# Mutations in a nanobody designed against a Selenomonadaceae ribosomal protein eL8/eL30/eS12/Gadd45 domain-containing protein

Target sequence: MSLEKLRSARRIAGVRQVQKAVMNGSAEMVFIASDADERVTHTLLAACAEKDVAVDRTATKDELGQRARLEVGAAAVAVLR

Starting nanobody (the binder), numbered sequentially: QVQLVESGGGLVQAGGSLRLSCGASGTNIRILKAGWYRQASGKQRELVASISSSGRTKYADSVKGRFTISRDNAKNTVYLQMNSLKPEDTAVYYCKAMIWYSGLMRAYWGQGTQVTVSS

Predicted complex (target, then binder):
């Protein structure tokens, strides 16, 4: 799934909110910013692996914010089922 | 490219043992969660065992106490030790892993290895 899909998909932003979506089974795919602090994101990555949720960590916070149509950058964004 | 390759299947008598291996090919990869699934003829694929990145394991009730999943991260390999085999264990066994590679984590499946348990 490409970054382009973030513009039109149902989505949620923020590490805590994305982690909740992963744990409750509503996240189809997760994007983690390449420049996000690993202390903040490592638990999210582990949750994604446990729940068989694909992760893309190739975009920066600013790029994720732009593609998800947010006013600011985002450390994590999920595409919802 | 990243590929998963199963080995160790074959024909074995009831009560016997087999050890399946699942090797991940590629450089600079990391296996996170991995598992073994099986599909008997005419049935849906079912989870047999899984192992998390921290080493936590889960087993199907039908194999608890007989099968053991393990991993060797240095070799990027996942194992399934199958003891006290029964004819009901006959199936194609598939390895699945969540693998980190090049900024992406995705699911990969092996091609499957046949296990046949004769009475």
């Amino acid at each position: 799934m490409s970054l382009e899909k973030l513009r039109s998909a149902r989505r949620i932003a923020g590490v805590r909110q994305v982690q909740k979506a992963v744990m409750n089974g509503s996240a189809e795919m997760v994007f983690i910013a390449s420049d996000a602090d690993e202390r903040v994101t490592h638990t999210l990555l582990a949750a994604c692996a446990e729940k068989d949720v694909a992760v893309d960590r190739t975009a920066t916070k600013d790029e994720l914010g732009q593609r998800a149509r947010l006013e600011v950058g985002a450390a994590a964004v999920a595409v919802l089922r | 490219q990243v590929q998963l390759v199963e080995s160790g299947g074959g024909l074995v008598q009831a009560g016997g043992s087999l050890r399946l291996s699942c090797g991940a090919s590629g450089t600079n990869i990391r296996i996170l969660k991995a598992g073994w699934y099986r599909q008997a003829s005419g049935k849906q694929r079912e989870l047999v065992a899984s192992i998390s990145s921290s080493g936590r394991t889960k087993y199907a009730d039908s194999v608890k106490g007989r099968f053991t999943i393990s991993r060797d991260n240095a070799k990027n390999t996942v194992y399934l030790q199958m003891n006290s085999l029964k004819p009901e264990d006959t199936a194609v066994y598939y390895c699945k892993a969540m693998i980190w590679y090049s900024g992406l984590m995705r699911a990969y499946w092996g091609q499957g290895t046949q296990v046949t348990v004769s009475s």

All structures and effects described here are computed predictions, not measurements, and may not reflect real binding.

## Ser102Thr

With Ser102Thr in the binder's CDR3, predicted binding stays level with that of the starting design, which remains the template. Serine and threonine both only graze target Thr58, so the added methyl group has little to engage.

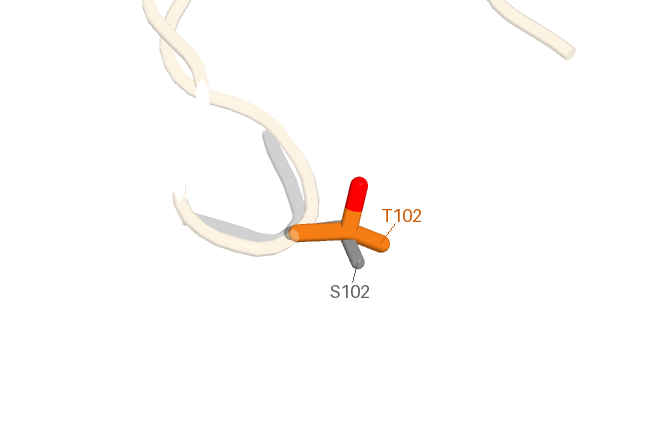
Binder Ser102Thr, with the old side chain gray, the new one orange and no target residue (blue in other close-ups) near enough to draw. The close-ups each come from a single predicted structure, whose polar contacts are dashed; the description keeps to bonds found in a majority of the models.

## Ser102Ala

In the presence of Ser102Ala, modelled binding appears unaffected, and the template is unchanged. Alanine keeps the same marginal contact with target Thr58, suggesting that the hydroxyl at this CDR3 position contributes little.

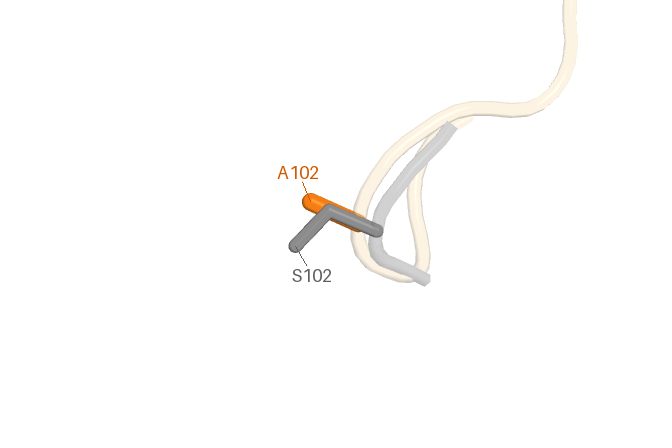
Binder Ser102Ala, with no target residue close enough to show.

## Ser52His

Swapping in Ser52His is expected to leave the nanobody about as good a binder, and the template stands. In CDR2, serine just brushes target Glu50. Histidine also reaches target Ala46 and Ala49, but all its contacts are glancing, and binder Lys33 stops packing against Ala49.

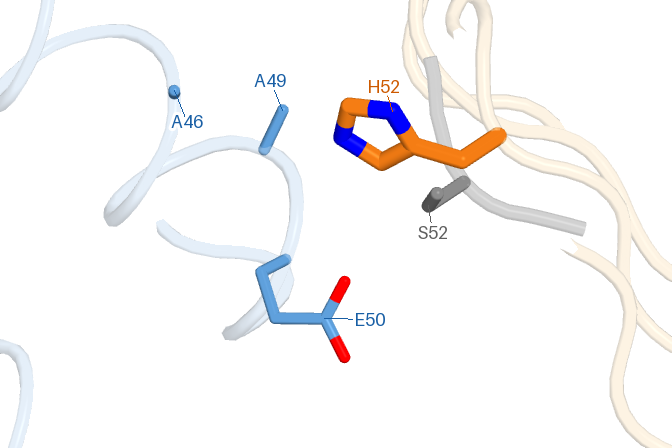
Binder Ser52His with target Ala46, Ala49 and Glu50.

## Met98Leu

Applied to the template, Met98Leu disfavors predicted binding and is not kept. This CDR3 side chain switches from packing against target Asp52 to target Ala49. Binder Lys33 gains a hydrogen bond to the Ala49 backbone but loses its packing on Ala49 and Glu50, and binder Leu32 also leaves Ala49. The branched leucine may crowd neighbors that flexible methionine accommodates.

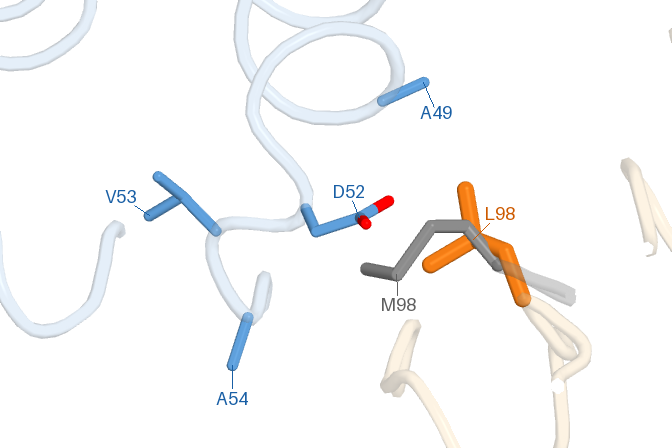
Binder Met98Leu with target Ala49, Asp52, Val53 and Ala54.

## Gly103Tyr

When Gly103Tyr is tried, binding drops according to the model, and the mutant is set aside. The backbone hydrogen bond from this CDR3 position to target Arg57 persists, and the ring adds packing against target Thr58. The contacts therefore do not explain the decline, though a bulky residue may strain the loop.

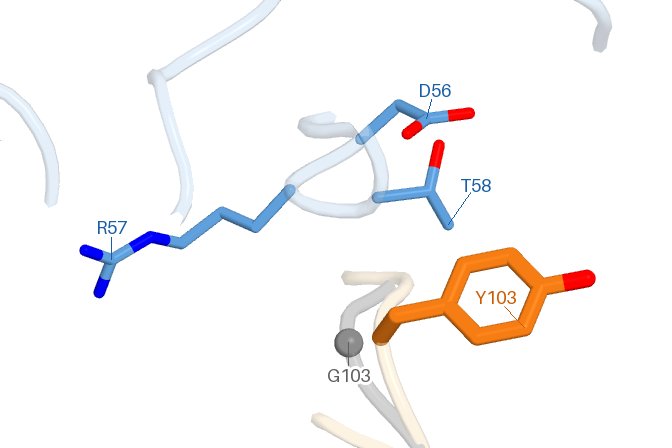
Binder Gly103Tyr with target Asp56, Arg57 and Thr58.

## Arg30Trp and Met98Tyr

The Arg30Trp/Met98Tyr mutant has far lower predicted affinity than the template and is discarded. In the template, Arg30 in CDR1 skims target Leu45, and Met98 rests against target Asp52. The mutant cannot be placed reliably on the target. The aromatic rings may be too large, but their effects cannot be separated.

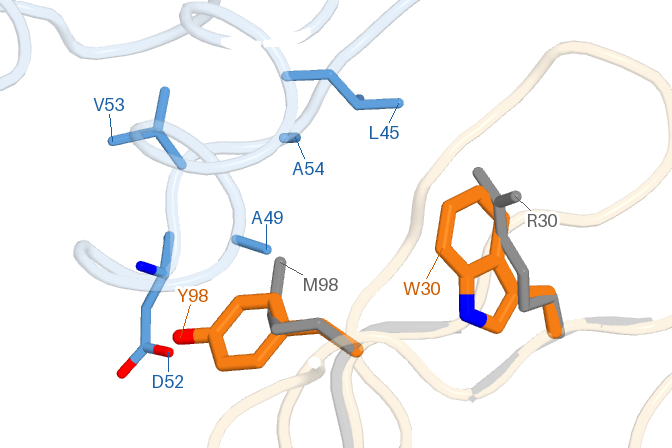
Binder Arg30Trp and Met98Tyr, overlaid on the template's pose, with target Leu45, Ala49, Asp52, Val53 and Ala54.

## Lys33Arg

Given Lys33Arg, predicted binding falls steeply, so lysine stays. This CDR1 lysine packs against target Ala49 and Glu50, hydrogen-bonds to the Glu50 backbone and forms a salt bridge with target Asp52. Arginine preserves the charge yet yields no dependable binding arrangement, suggesting that its broad guanidinium group cannot take the place of lysine's compact amine.

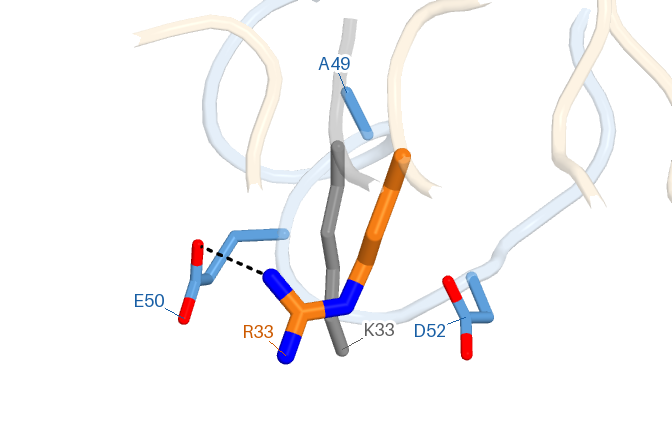
Binder Lys33Arg with target Ala49, Glu50 and Asp52.

## Leu104Ile

In the presence of Leu104Ile, modelled binding appears enhanced, and this mutant becomes the template. Both side chains lie against target Asp56, so the contacts offer no explanation. The β-branched isoleucine may favor an extended CDR3 backbone in this sequence context.

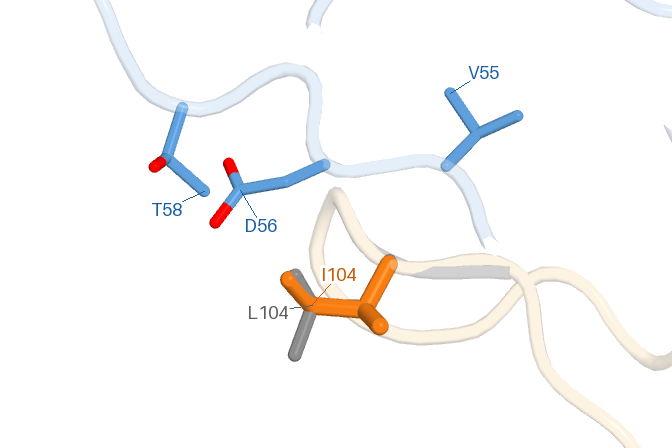
Binder Leu104Ile with target Val55, Asp56 and Thr58.

## Met105Leu

Swapping in Met105Leu is expected to make the nanobody a stronger binder, and the mutation is carried forward. Like methionine, leucine at this CDR3 position nestles against target Leu45, Cys48, Ala49 and Val55, while its backbone hydrogen-bonds to that of Val55. The partners are unchanged, but leucine may fill this hydrophobic patch with less loss of side-chain freedom.

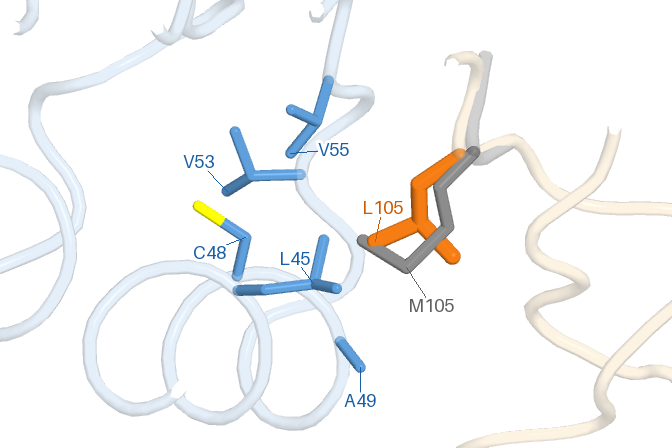
Binder Met105Leu with target Leu45, Cys48, Ala49, Val53 and Val55.

## Trp100Asp and Gly103Ser

Applied together, Trp100Asp and Gly103Ser favor predicted binding, and both enter the template. In CDR3, Trp100 packs against target Leu45, Val55 and Arg57, whereas aspartate trades that packing for a salt bridge with Arg57. Ser103 retains the backbone hydrogen bond to Arg57 and also packs against it.

Elsewhere, binder Lys58 gains a salt bridge with target Glu50, and binder Arg30 comes near the like-charged Arg57. Charge pairing plausibly helps, but neither mutation can be credited alone.

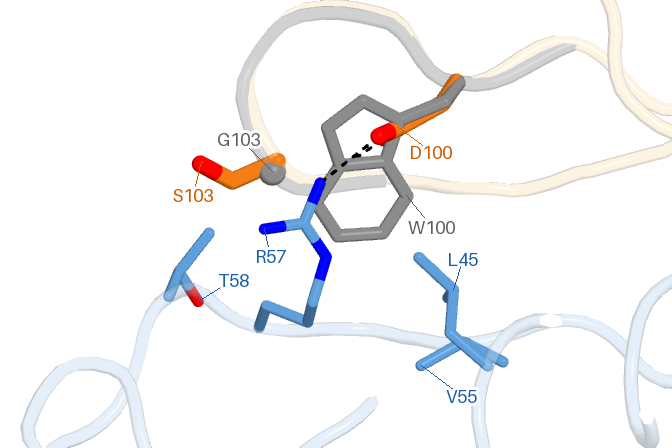
Binder Trp100Asp and Gly103Ser with target Leu45, Val55, Arg57 and Thr58.

## Lys33Met

When Lys33Met is tried, computed binding drops sharply, and the template is retained. Methionine can make neither lysine's salt bridge with target Asp52 nor its hydrogen bond to target Glu50. The nanobody shifts, with Met33 settling against target Leu45, Ala46 and Ala49.

Binder Leu32 loses target Ala49, and binder Lys58 loses Glu50. New contacts, including a hydrogen bond from binder Lys96 to the Ala49 backbone, evidently do not compensate. Lysine's amine seems to anchor the pose.

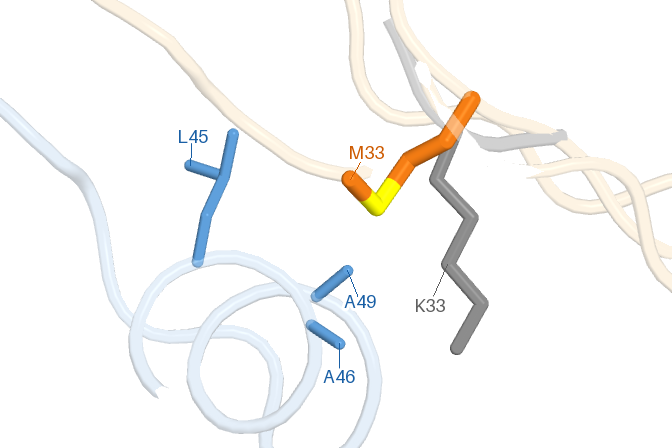
Binder Lys33Met, with the template overlaid on the new pose, and target Leu45, Ala46 and Ala49.

## Ile104Leu

The Ile104Leu reversion has a predicted affinity similar to the template's, and isoleucine stays. Packing against target Asp56 is the same either way. Isoleucine's earlier advantage does not reappear in the altered CDR3, so it may depend on the surrounding residues.

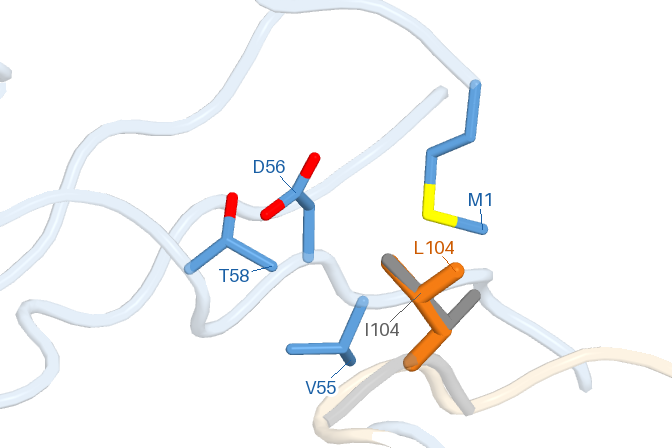
Binder Ile104Leu with target Met1, Val55, Asp56 and Thr58.

## Arg30Lys and Met98Ile

Given Arg30Lys and Met98Ile, predicted binding falls greatly, and neither is adopted. Lys30 has no stable target contact, which removes the close approach of like charges at target Arg57. Ile98 touches target Ala49 and Asp52, as methionine does in this template.

However, binder Lys33 loses its packing on target Ala49 and Glu50, and binder Lys58 loses its salt bridge. The effect on Lys33 echoes Met98Leu and points tentatively to branching at position 98, though Arg30Lys may contribute.

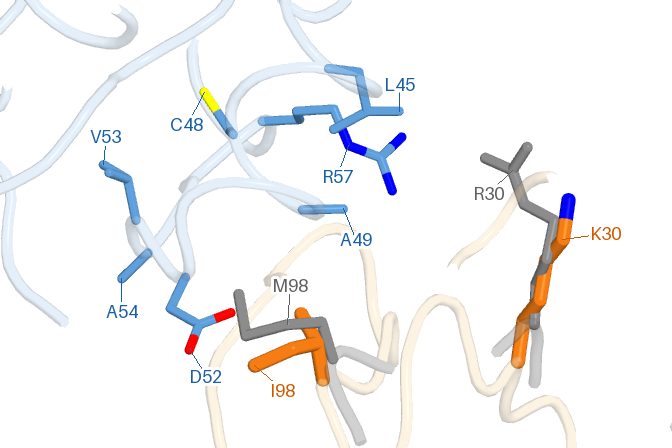
Binder Arg30Lys and Met98Ile with target Leu45, Cys48, Ala49, Asp52, Val53, Ala54 and Arg57.

## Lys33Leu and Lys58Thr

In the presence of Lys33Leu and Lys58Thr, modelled binding appears severely diminished, and the pair is dropped. The mutations remove the charges that pair with target Asp52 (from CDR1) and Glu50 (from CDR2), and no credible complex emerges. The other Lys33 mutants suggest that losing this lysine could suffice, leaving the cost of Lys58Thr unknown.

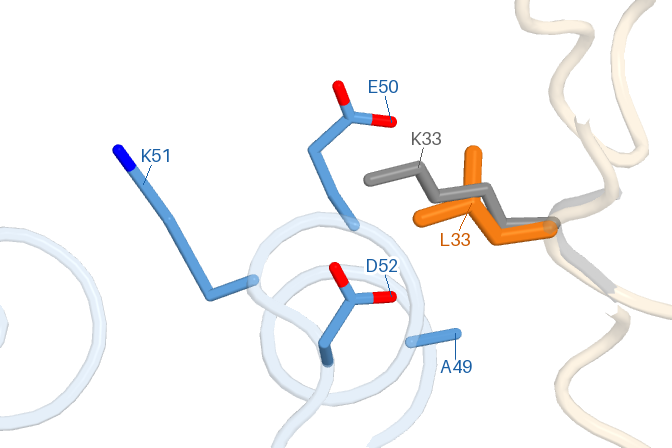
Binder Lys33Leu, overlaid on the template's pose, with target Ala49, Glu50, Lys51 and Asp52.

## Leu105Phe

Swapping in Leu105Phe is expected to leave a much weaker binder, so leucine remains. Phenylalanine keeps the backbone hydrogen bond and the packing on target Leu45, Cys48, Ala49 and Val55. Binder Ile104 and Arg106 gain contacts with target Thr58 and Ala54, respectively, but binder Leu32 and Lys33 lose their packing on the target helix. The ring probably overfills the patch and pushes CDR1 away.

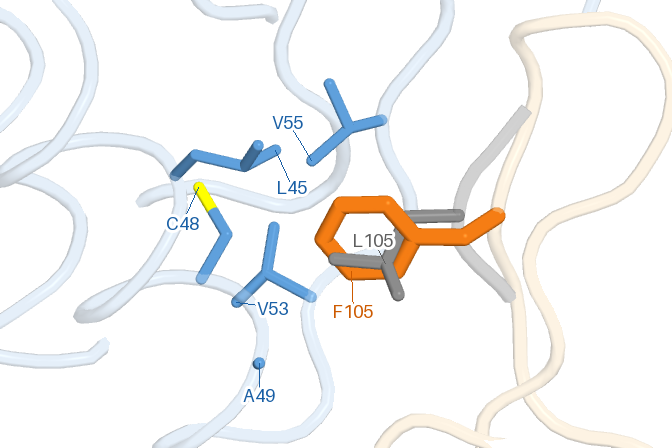
Binder Leu105Phe with target Leu45, Cys48, Ala49, Val53 and Val55.

## Asp100Ser

Applied to the template, Asp100Ser disfavors predicted binding and is not retained. The salt bridge with target Arg57 disappears, and the short, neutral serine finds no lasting partner. This supports a role for the negative charge, without showing how much of the earlier paired gain came from aspartate.

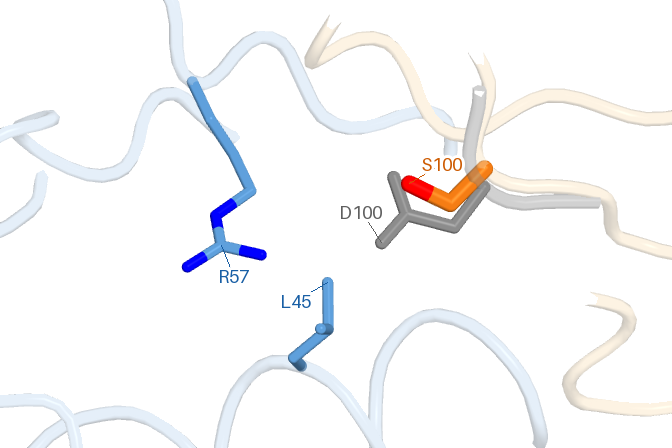
Binder Asp100Ser with target Leu45 and Arg57.

## Met98Ile and Leu105Met

When Met98Ile and Leu105Met are tried, binding drops markedly in the model, and the template stands. Met105 keeps leucine's partners, while Ile98 holds target Asp52 but loses target Ala49. Binder Lys33 again stops packing on Ala49 and Glu50, and binder Arg30 moves away from target Arg57. Branching at position 98 and reversal of a favorable mutation at 105 may both contribute.

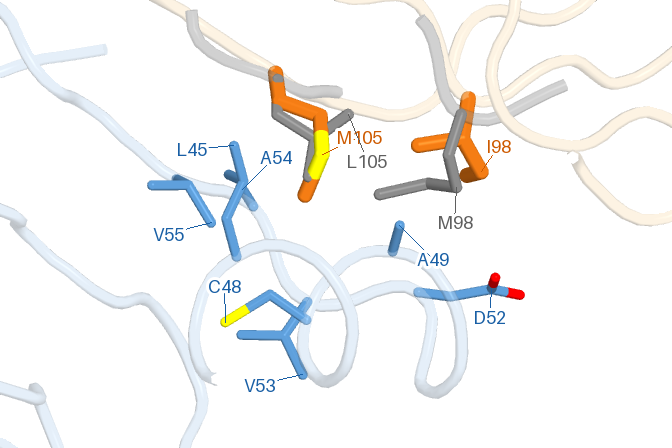
Binder Met98Ile and Leu105Met with target Leu45, Cys48, Ala49, Asp52, Val53, Ala54 and Val55.

## Leu32Ile

The Leu32Ile mutant has lower predicted affinity than the template and is not kept. Leucine in CDR1 packs against target Leu45 and Ala49, whereas isoleucine scarcely reaches Ala49. Binder Met98 also loses Ala49, binder Leu105 loses Leu45, and the salt bridge from binder Lys58 to target Glu50 breaks. Branching nearer the backbone seems to loosen the whole cluster.

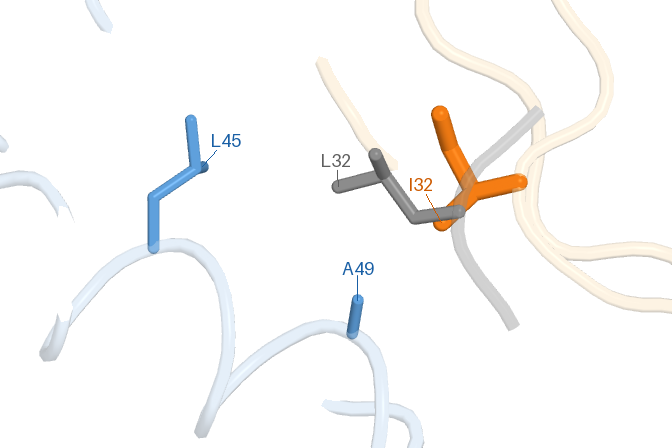
Binder Leu32Ile with target Leu45 and Ala49.

## Final design and interface preferences

The best design carries Trp100Asp, Gly103Ser, Leu104Ile and Met105Leu. Its interface is modelled with confidence, and it is predicted to bind far better than the starting nanobody.

Final sequence: QVQLVESGGGLVQAGGSLRLSCGASGTNIRILKAGWYRQASGKQRELVASISSSGRTKYADSVKGRFTISRDNAKNTVYLQMNSLKPEDTAVYYCKAMIDYSSILRAYWGQGTQVTVSS

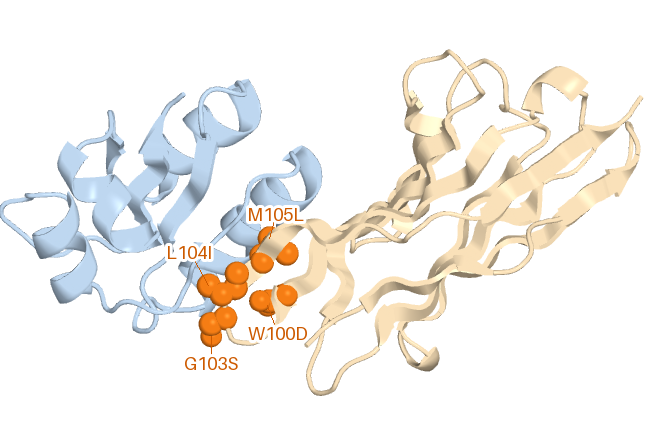
The final complex, with the target pale blue, the binder pale orange and the side chains that differ from the start shown as orange spheres.

The predictions favor closely fitted aliphatic side chains on the target patch formed by Leu45, Cys48, Ala49 and Val55. Leucine is preferred at binder positions 32 and 105, and flexible methionine at 98. Binder residues 103 and 105 also pair their backbones with target Arg57 and Val55.

Complementary charges surround this patch. Binder Lys33 and Lys96 pair with target Asp52, binder Arg56 and Lys58 with target Glu50, and binder Asp100 with target Arg57. A small residue suits binder position 103, either isoleucine or leucine serves at 104, and positions 52 and 102 tolerate the changes tried.

The predictions argue against replacing binder Lys33, even with arginine, and against removing the charge of Asp100. They also disfavor aromatic rings at 103 or 105, branched residues at 98 and isoleucine at 32. Added contacts appear to be of little use when they cost Leu32 and Lys33 their hold on the target helix.